A tryptophan on a strand of the target, an EVE domain-containing protein, lay at the centre of the binding site, with many acidic residues around it. The binder was a nanobody, and its three loops, CDR1 to CDR3, all met this surface.

Target sequence: MADWIYILNPHRDVLDQEPCDKEKILGLAQEDPEAEFWLSRRNRMVPGDRVWFFFTSPDAAIAAVGEVDEEPRVDPDDPDVSYLVPVTLLADATKALYRAPVGRDELGLGQVRSVQKVKPAALPVLLARAGL

Starting nanobody: EVQLVESGGGLVQPGGSLRLSCAASGFTFSFYDMGWFRQAPGQEREFVALISWNGRRTDYSDSAKGRFTISRDNAKNTVYLQMNSLKPEDTGVYFCAAIFLTIGDPGKAENSYWGQGTQVTVSS

In silico complex, binder last:
């Protein structure tokens, strides 16, 4: 099991045809404690891995977390033939992170890539803040 | 072309059973959560049941729980609603829905599709 940081830019990324900011994800967690969705960017994520969502400026912080459900799958209906990653939102942990987001400095982030592993030193902070 | 075609509705006495089917085409069925909703005359459409894309999770409204069972057959691109112990309050038009939620680039817009509905009438 690995922990990943997944970068979300609310000015570009969408969910349900709206900007995917931390409030949108919180709303999903509040409506459905087992909300499921698909991610359009991947790395070597495998089932059981945790995905920590980092929202870019102005938040510049992790405010949501989910778990990878199954192996990434090719979307045959996408003309670009991209891989999709099925994820279940960890609703209670996401609510906790919304109240107390984990900022860039706490994560030790230098360079920000679309999907990257959580540094070992940052994991205890994330787990504590998410109540995991 | 996307199509969701419901069938299996009809007139049934209280306490009876019906099995609804929804045949899907025009999209990759195995990526979609599937649901049943219903609408009685003069009322808003209400949630009845949902089954996740891989079939591992189901959810039911309070009124459906214990009486209705949602299932899916990805090989046949079909979702079912087995309705038992039917009551007059279950009367309405039942709609099949397909839901695909994606987070990411705008080119991955999620889609929701609805069928035309099938009438279920529970009456003496």
């Amino acid at each position: 099991m690995a922990d990943w940081i997944y970068i979300l830019n609310p000015h570009r990324d969408v969910l349900d045809q709206e900007p995917c900011d931390k409030e949108k994800i919180l709303g999903l967690a509040q409506e459905d404690p087992e909300a499921e969705f698909w991610l359009s960017r991947r790395n070597r994520m495998v089932p059981g891995d945790r995905v920590w969502f980092f929202f870019t400026s102005p938040d510049a912080a992790i405010a949501a977390v989910g778990e990878v459900d199954e192996e990434p799958r090719v979307d045959p209906d996408d003309p670009d033939v991209s891989y999709l990653v099925p994820v279940t939102l960890l609703a209670d942990a996401t609510k906790a992170l919304y109240r107390a987001p984990v900022g860039r400095d706490e994560l030790g982030l230098g360079q920000v890539r679309s999907v990257q592993k959580v540094k070992p030193a940052a994991l205890p902070v994330l787990l504590a803040r998410a109540g995991l | 072309e996307v199509q969701l075609v419901e069938s299996g509705g009809g007139l049934v006495q209280p306490g009876g059973s019906l099995r609804l089917s929804c045949a899907a085409s025009g999209f990759t069925f195995s990526f979609y959560d599937m649901g049943w909703f219903r609408q009685a005359p003069g009322q808003e459409r209400e949630f009845v049941a949902l089954i996740s894309w891989n079939g591992r999770r189901t959810d039911y409204s309070d009124s459906a729980k214990g009486r209705f069972t949602i299932s899916r057959d990805n090989a046949k691109n079909t979702v079912y609603l087995q309705m038992n112990s039917l009551k007059p309050e279950d009367t309405g038009v039942y709609f099949c829905a397909a839901i695909f939620l994606t987070i990411g680039d705008p080119g991955k817009a999620e889609n929701s599709y609805w069928g035309q509905g099938t009438q279920v009438t529970v009456s003496s």

All structures and outcomes came from comparing computed predictions, and nothing was measured. Numbering ran sequentially along each chain, not by an antibody scheme. Each candidate carried replacements in the binder and was judged against the reference, the best design up to that point.

## Candidate 1

Swapping N to Y at position 54 and R to S at position 56 left a much weaker predicted binder. Both CDR2 residues had held target E70, N54 by a hydrogen bond and R56 by a salt bridge. The candidate could not be placed reliably, so the loss of that grip was only a plausible cause.

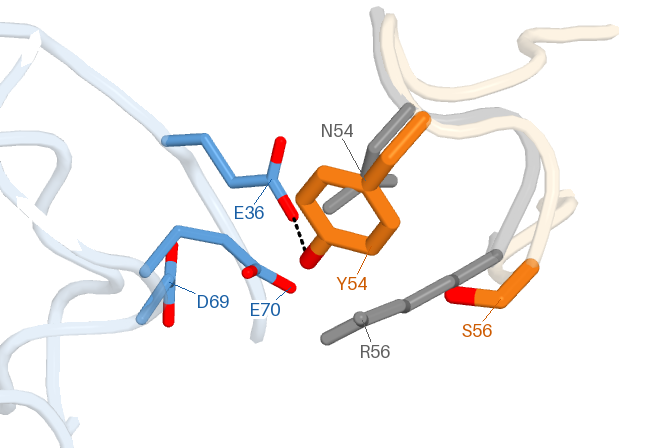
N to Y at position 54 and R to S at position 56 near target E36, D69 and E70, with old side chains gray, new ones orange and target residues blue. In every panel, a dashed line is a polar contact in that particular model; some don't hold up in repeat predictions, and the text doesn't count them.

## Candidate 2

A quick pass on F to Y at position 31 and S to G at position 52 predicted little change in binding. In CDR1, Y31 stayed against target W38, R73 and P76, trading D75 and L84 for a hydrogen bond to the V74 backbone. In CDR2, S52 had only grazed target E36. Binder N54 and R56 both released target E70, but R56 paired with target D69, perhaps compensating. The reference stood.

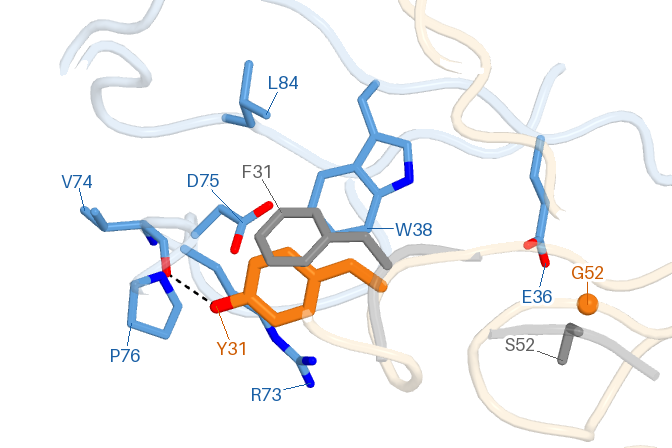
F to Y at position 31 and S to G at position 52, with target E36, W38 and V74.

## Candidate 3

Predicted affinity following F to P at position 100 and G to I at position 104 turned out far lower. In CDR3, F100 had rested on target W38, and G104 had shared a backbone hydrogen bond with target V14. No trustworthy pose emerged. Proline restricts the backbone and may have distorted the loop, though its effect was not isolated.

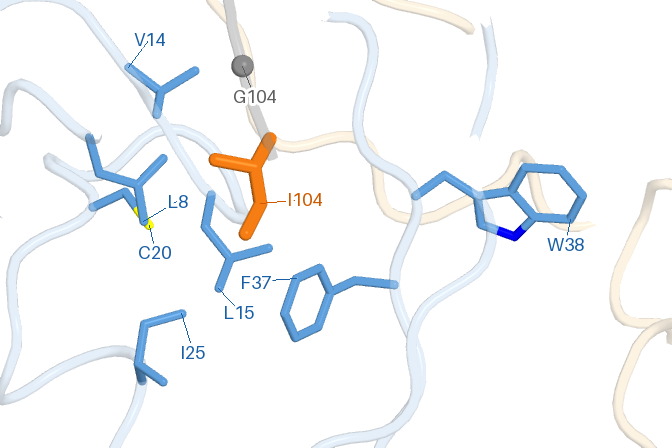
G to I at position 104, with target V14, L15 and W38.

## Candidate 4

Modelling F to L at position 31 and G to Y at position 104 suggested essentially unchanged binding. Binder L31 covered less of the target than phenylalanine, keeping W38 and L84, but its backbone gained a hydrogen bond to W38. Binder Y104 kept the backbone bond to target V14 and also leaned on that residue. Gains and losses may have cancelled, and neither replacement was kept.

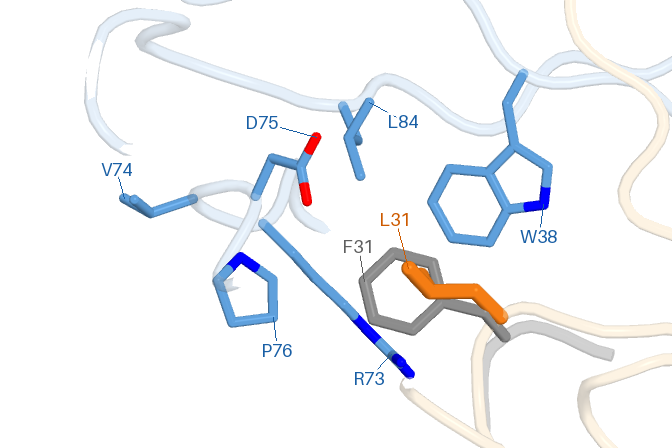
F to L at position 31, with target W38, R73 and L84.

## Candidate 5

Swapping F to Y at position 27 and R to G at position 56 made the nanobody a far weaker binder in the prediction. F27, in CDR1, had merely brushed target D77, whereas binder R56 had formed the salt bridge to target E70. Without a dependable pose, the missing arginine was the likelier but unproven cause.

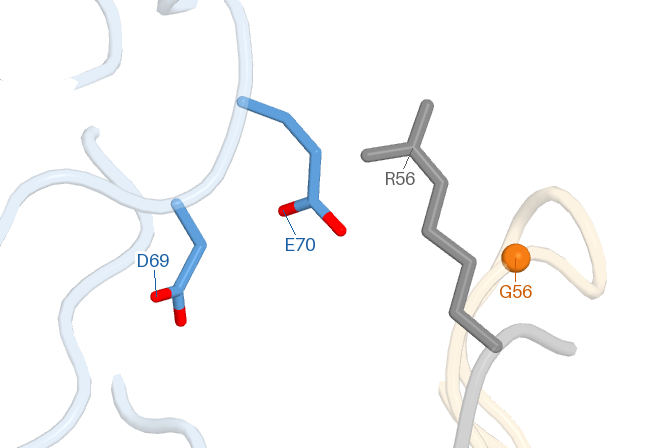
R to G at position 56, with target D69 and E70.

## Candidate 6

A quick pass on L to I at position 101 and I to N at position 103 predicted severe harm to binding. Binder I103 had nestled among target L8, L15, C20, F37 and L39, and binder L101 against L15 and F37 of the same patch. Both had made backbone hydrogen bonds with target W38. The new pose was uncertain, but polar asparagine probably suited this greasy patch poorly, and branching near the backbone at 101 may have added strain.

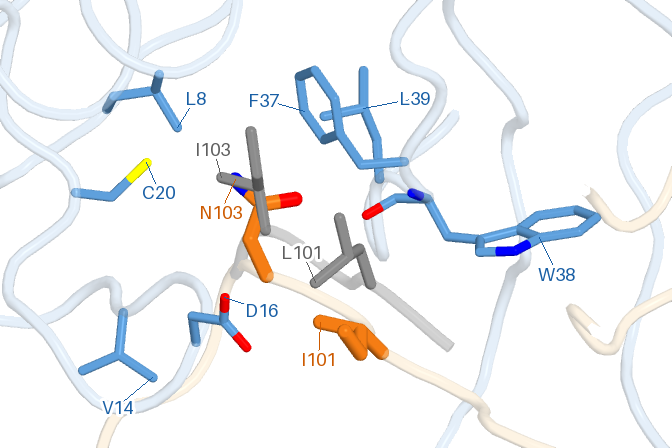
L to I at position 101 and I to N at position 103, with target L8, F37, W38 and L39.

## Candidate 7

Computed affinity following R to N at position 56 and K to T at position 108 came out lower. Binder R56 had paired with target E70, and K108 in CDR3 with target D78 and S82. Neither shorter, neutral successor held a lasting contact, and binder F31 slipped off target W38 and P76. Removing positive charge from beside an acidic surface was a likely explanation.

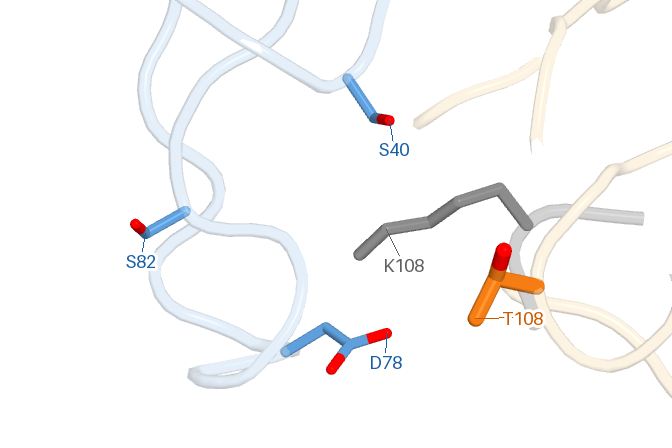
K to T at position 108, with target S40, D78 and S82.

## Candidate 8

Modelling F to M at position 31 and E to K at position 110 suggested better binding. Binder M31 lay against target W38 and hydrogen-bonded to it through its backbone, although binder S30 let go of target R73. In CDR3, E110 had lacked a stable partner, while K110 formed a salt bridge with target D75. The charge reversal plausibly helped, but credit could not be divided. This candidate became the reference.

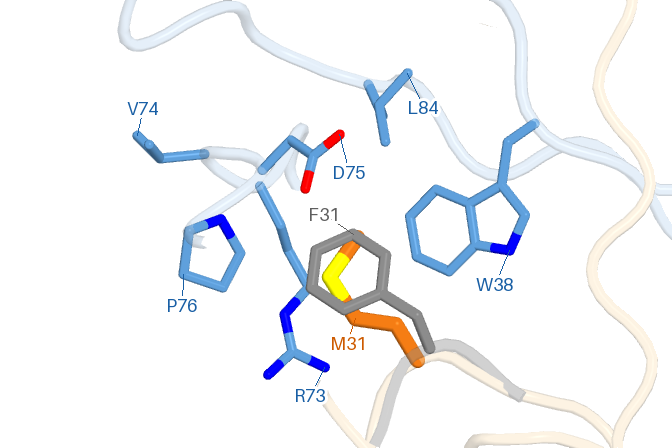
F to M at position 31, with target W38, R73 and D75.

## Candidate 9

Swapping R to H at position 57 and G to Y at position 104 gave a weaker predicted binder. In CDR2, H57 still touched target E34 but lacked arginine's salt bridges to target D32 and E36. Binder Y104 preserved the backbone bond to target V14. Since that tyrosine had been tolerated in candidate 4, suspicion fell on the lost charge.

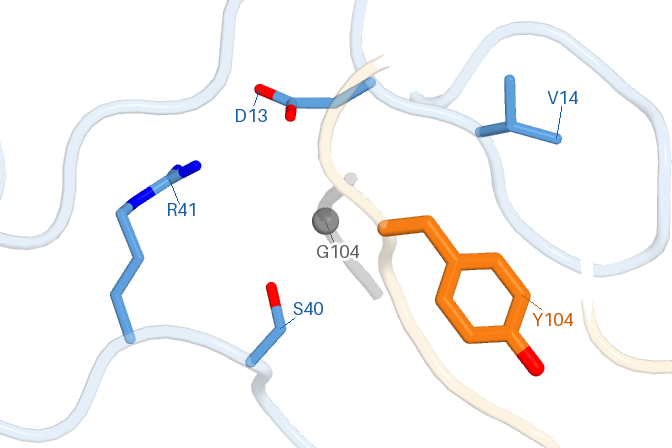
G to Y at position 104, with target D13, V14 and S40.

## Candidate 10

A quick pass on F to R at position 100 and G to S at position 104 predicted a gain in binding. Binder R100 gave up target L84, stayed on W38 and added a salt bridge to D75. Arginine can lie along an aromatic ring while pairing with a carboxylate, which may explain the fit. Binder S104 kept the backbone bond to target V14. Both replacements entered the reference.

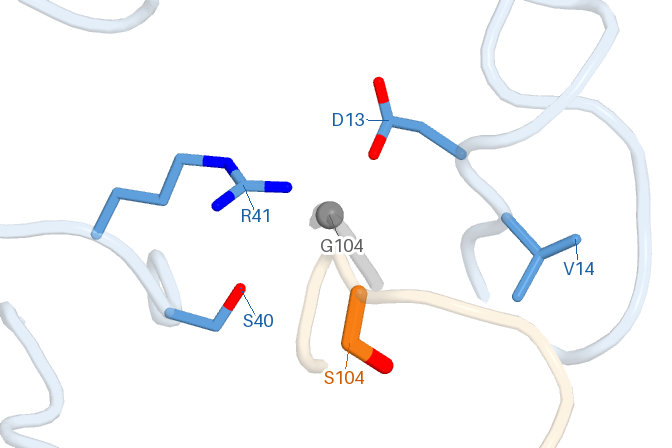
G to S at position 104, with target V14, S40 and R41.

## Candidate 11

Predicted affinity following M to F at position 31 and D to M at position 105 turned out lower. Binder F31 touched the same target residues as methionine, so its contacts explained little. In CDR3, M105 removed a like-charge approach to target D13 but reduced a salt bridge with target R12 to simple packing. Binder N54 and R56 also lost their bonds to target E70. Either loss could have mattered.

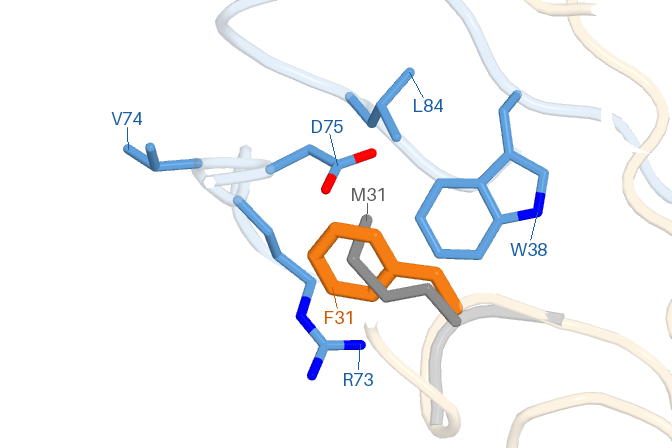
M to F at position 31, with target W38, V74 and L84.

## Candidate 12

Modelling R to F at position 100 and D to M at position 105 suggested poorer binding. Binder F100 rested against target W38 and L84, and binder M105 against target R12, but their predecessors' salt bridges to target D75 and R12 were gone. Because M105 also featured in the previous setback, position 100 could not take the blame alone.

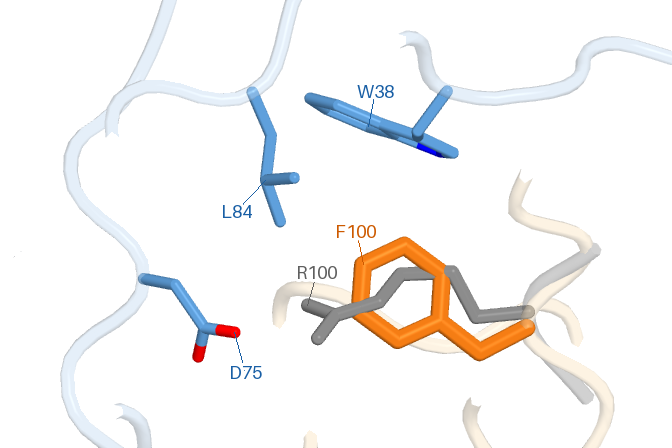
R to F at position 100, with target W38, D75 and L84.

## Candidate 13

Swapping F to K at position 27 and R to H at position 56 left a binder expected to be weaker. Binder K27 only skimmed target P76 and D77, and binder H56 scarcely reached target E70. Every candidate lacking R56 had fared worse, which pointed to its salt bridge, although a second replacement was always present.

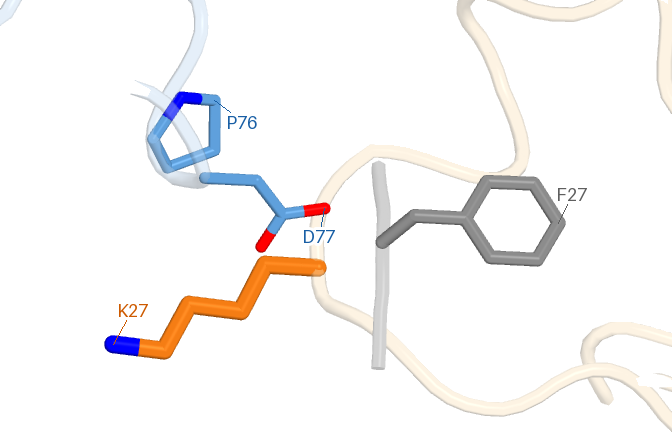
F to K at position 27 near target P76 and D77, with the old binder laid onto the new pose.

## Candidate 14

A quick pass on S to R at position 52 and S to I at position 104 predicted improved binding. Where serine had hardly met target E36, binder R52 formed salt bridges with target D32 and E36. The like-charge approach of binder D33 to target E36 also disappeared. Binder I104 retained the backbone bond to target V14 and added packing against target S40. Either may have contributed, and both joined the reference.

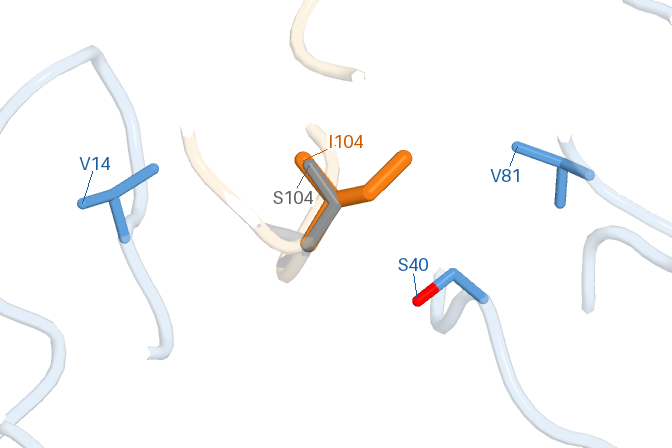
S to I at position 104, with target V14, S40 and V81.

## Candidate 15

Computed affinity following R to E at position 100 and N to L at position 111 fell sharply. Binder R100 had covered target W38 and paired with target D75 and D78, while N111 in CDR3 had hydrogen-bonded to target Q17. Neither new residue found a steady partner, and the pose shifted, possibly because the aspartates repelled the glutamate.

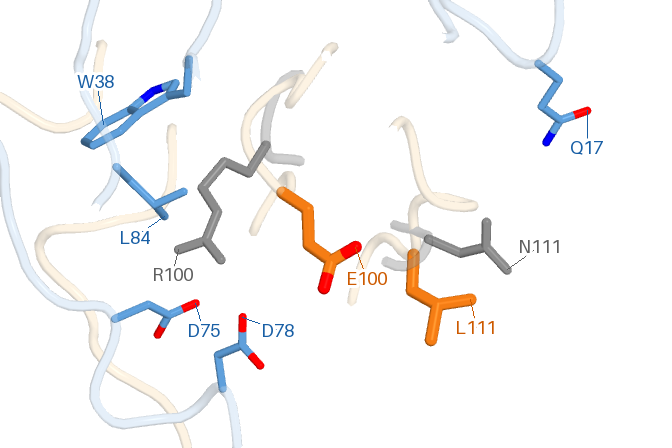
R to E at position 100 and N to L at position 111, with target Q17, W38, D75 and D78.

## The final design

Candidate 14 was the best overall, with far better predicted binding than the start. It carried F to M at position 31, S to R at position 52, F to R at position 100, G to I at position 104 and E to K at position 110.

Final sequence: EVQLVESGGGLVQPGGSLRLSCAASGFTFSMYDMGWFRQAPGQEREFVALIRWNGRRTDYSDSAKGRFTISRDNAKNTVYLQMNSLKPEDTGVYFCAAIRLTIIDPGKAKNSYWGQGTQVTVSS

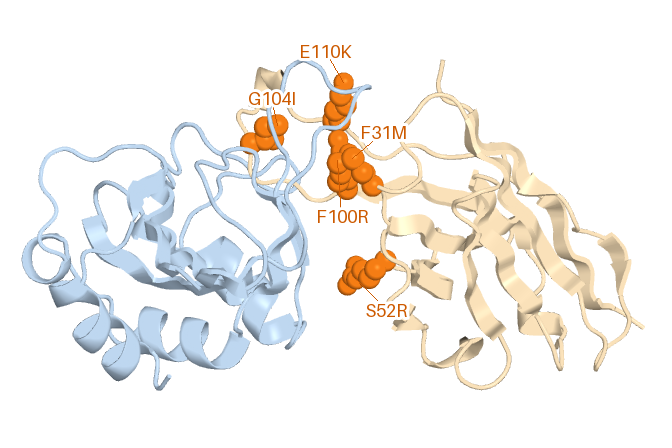
The whole final complex, with the target pale blue, the binder pale orange and side chains that differ from the start as orange spheres.

## What the predictions favored

The predictions favored a binder that surrounded target W38, here with M31, W53, R100 and T102. Hydrophobic side chains at binder positions 101 and 103 covered the patch around target L15 and F37, while their backbone paired with the target strand. Position 104 accepted small and bulky residues with its backbone bond intact.

Around this core, positive charge was favored where it reached an acidic partner: binder R52 at target D32 and E36, R57 at target D32, R56 at target E70, and R100 at target D75 and D78. Binder K108 and K110 finished against target D80 and D78, without salt bridges.

Replacements always came in pairs, so the cautions remained inferences. The predictions argued against giving up the binder's arginines at 56 and 57, or placing proline or glutamate at 100, a polar residue at 103, or methionine at 105.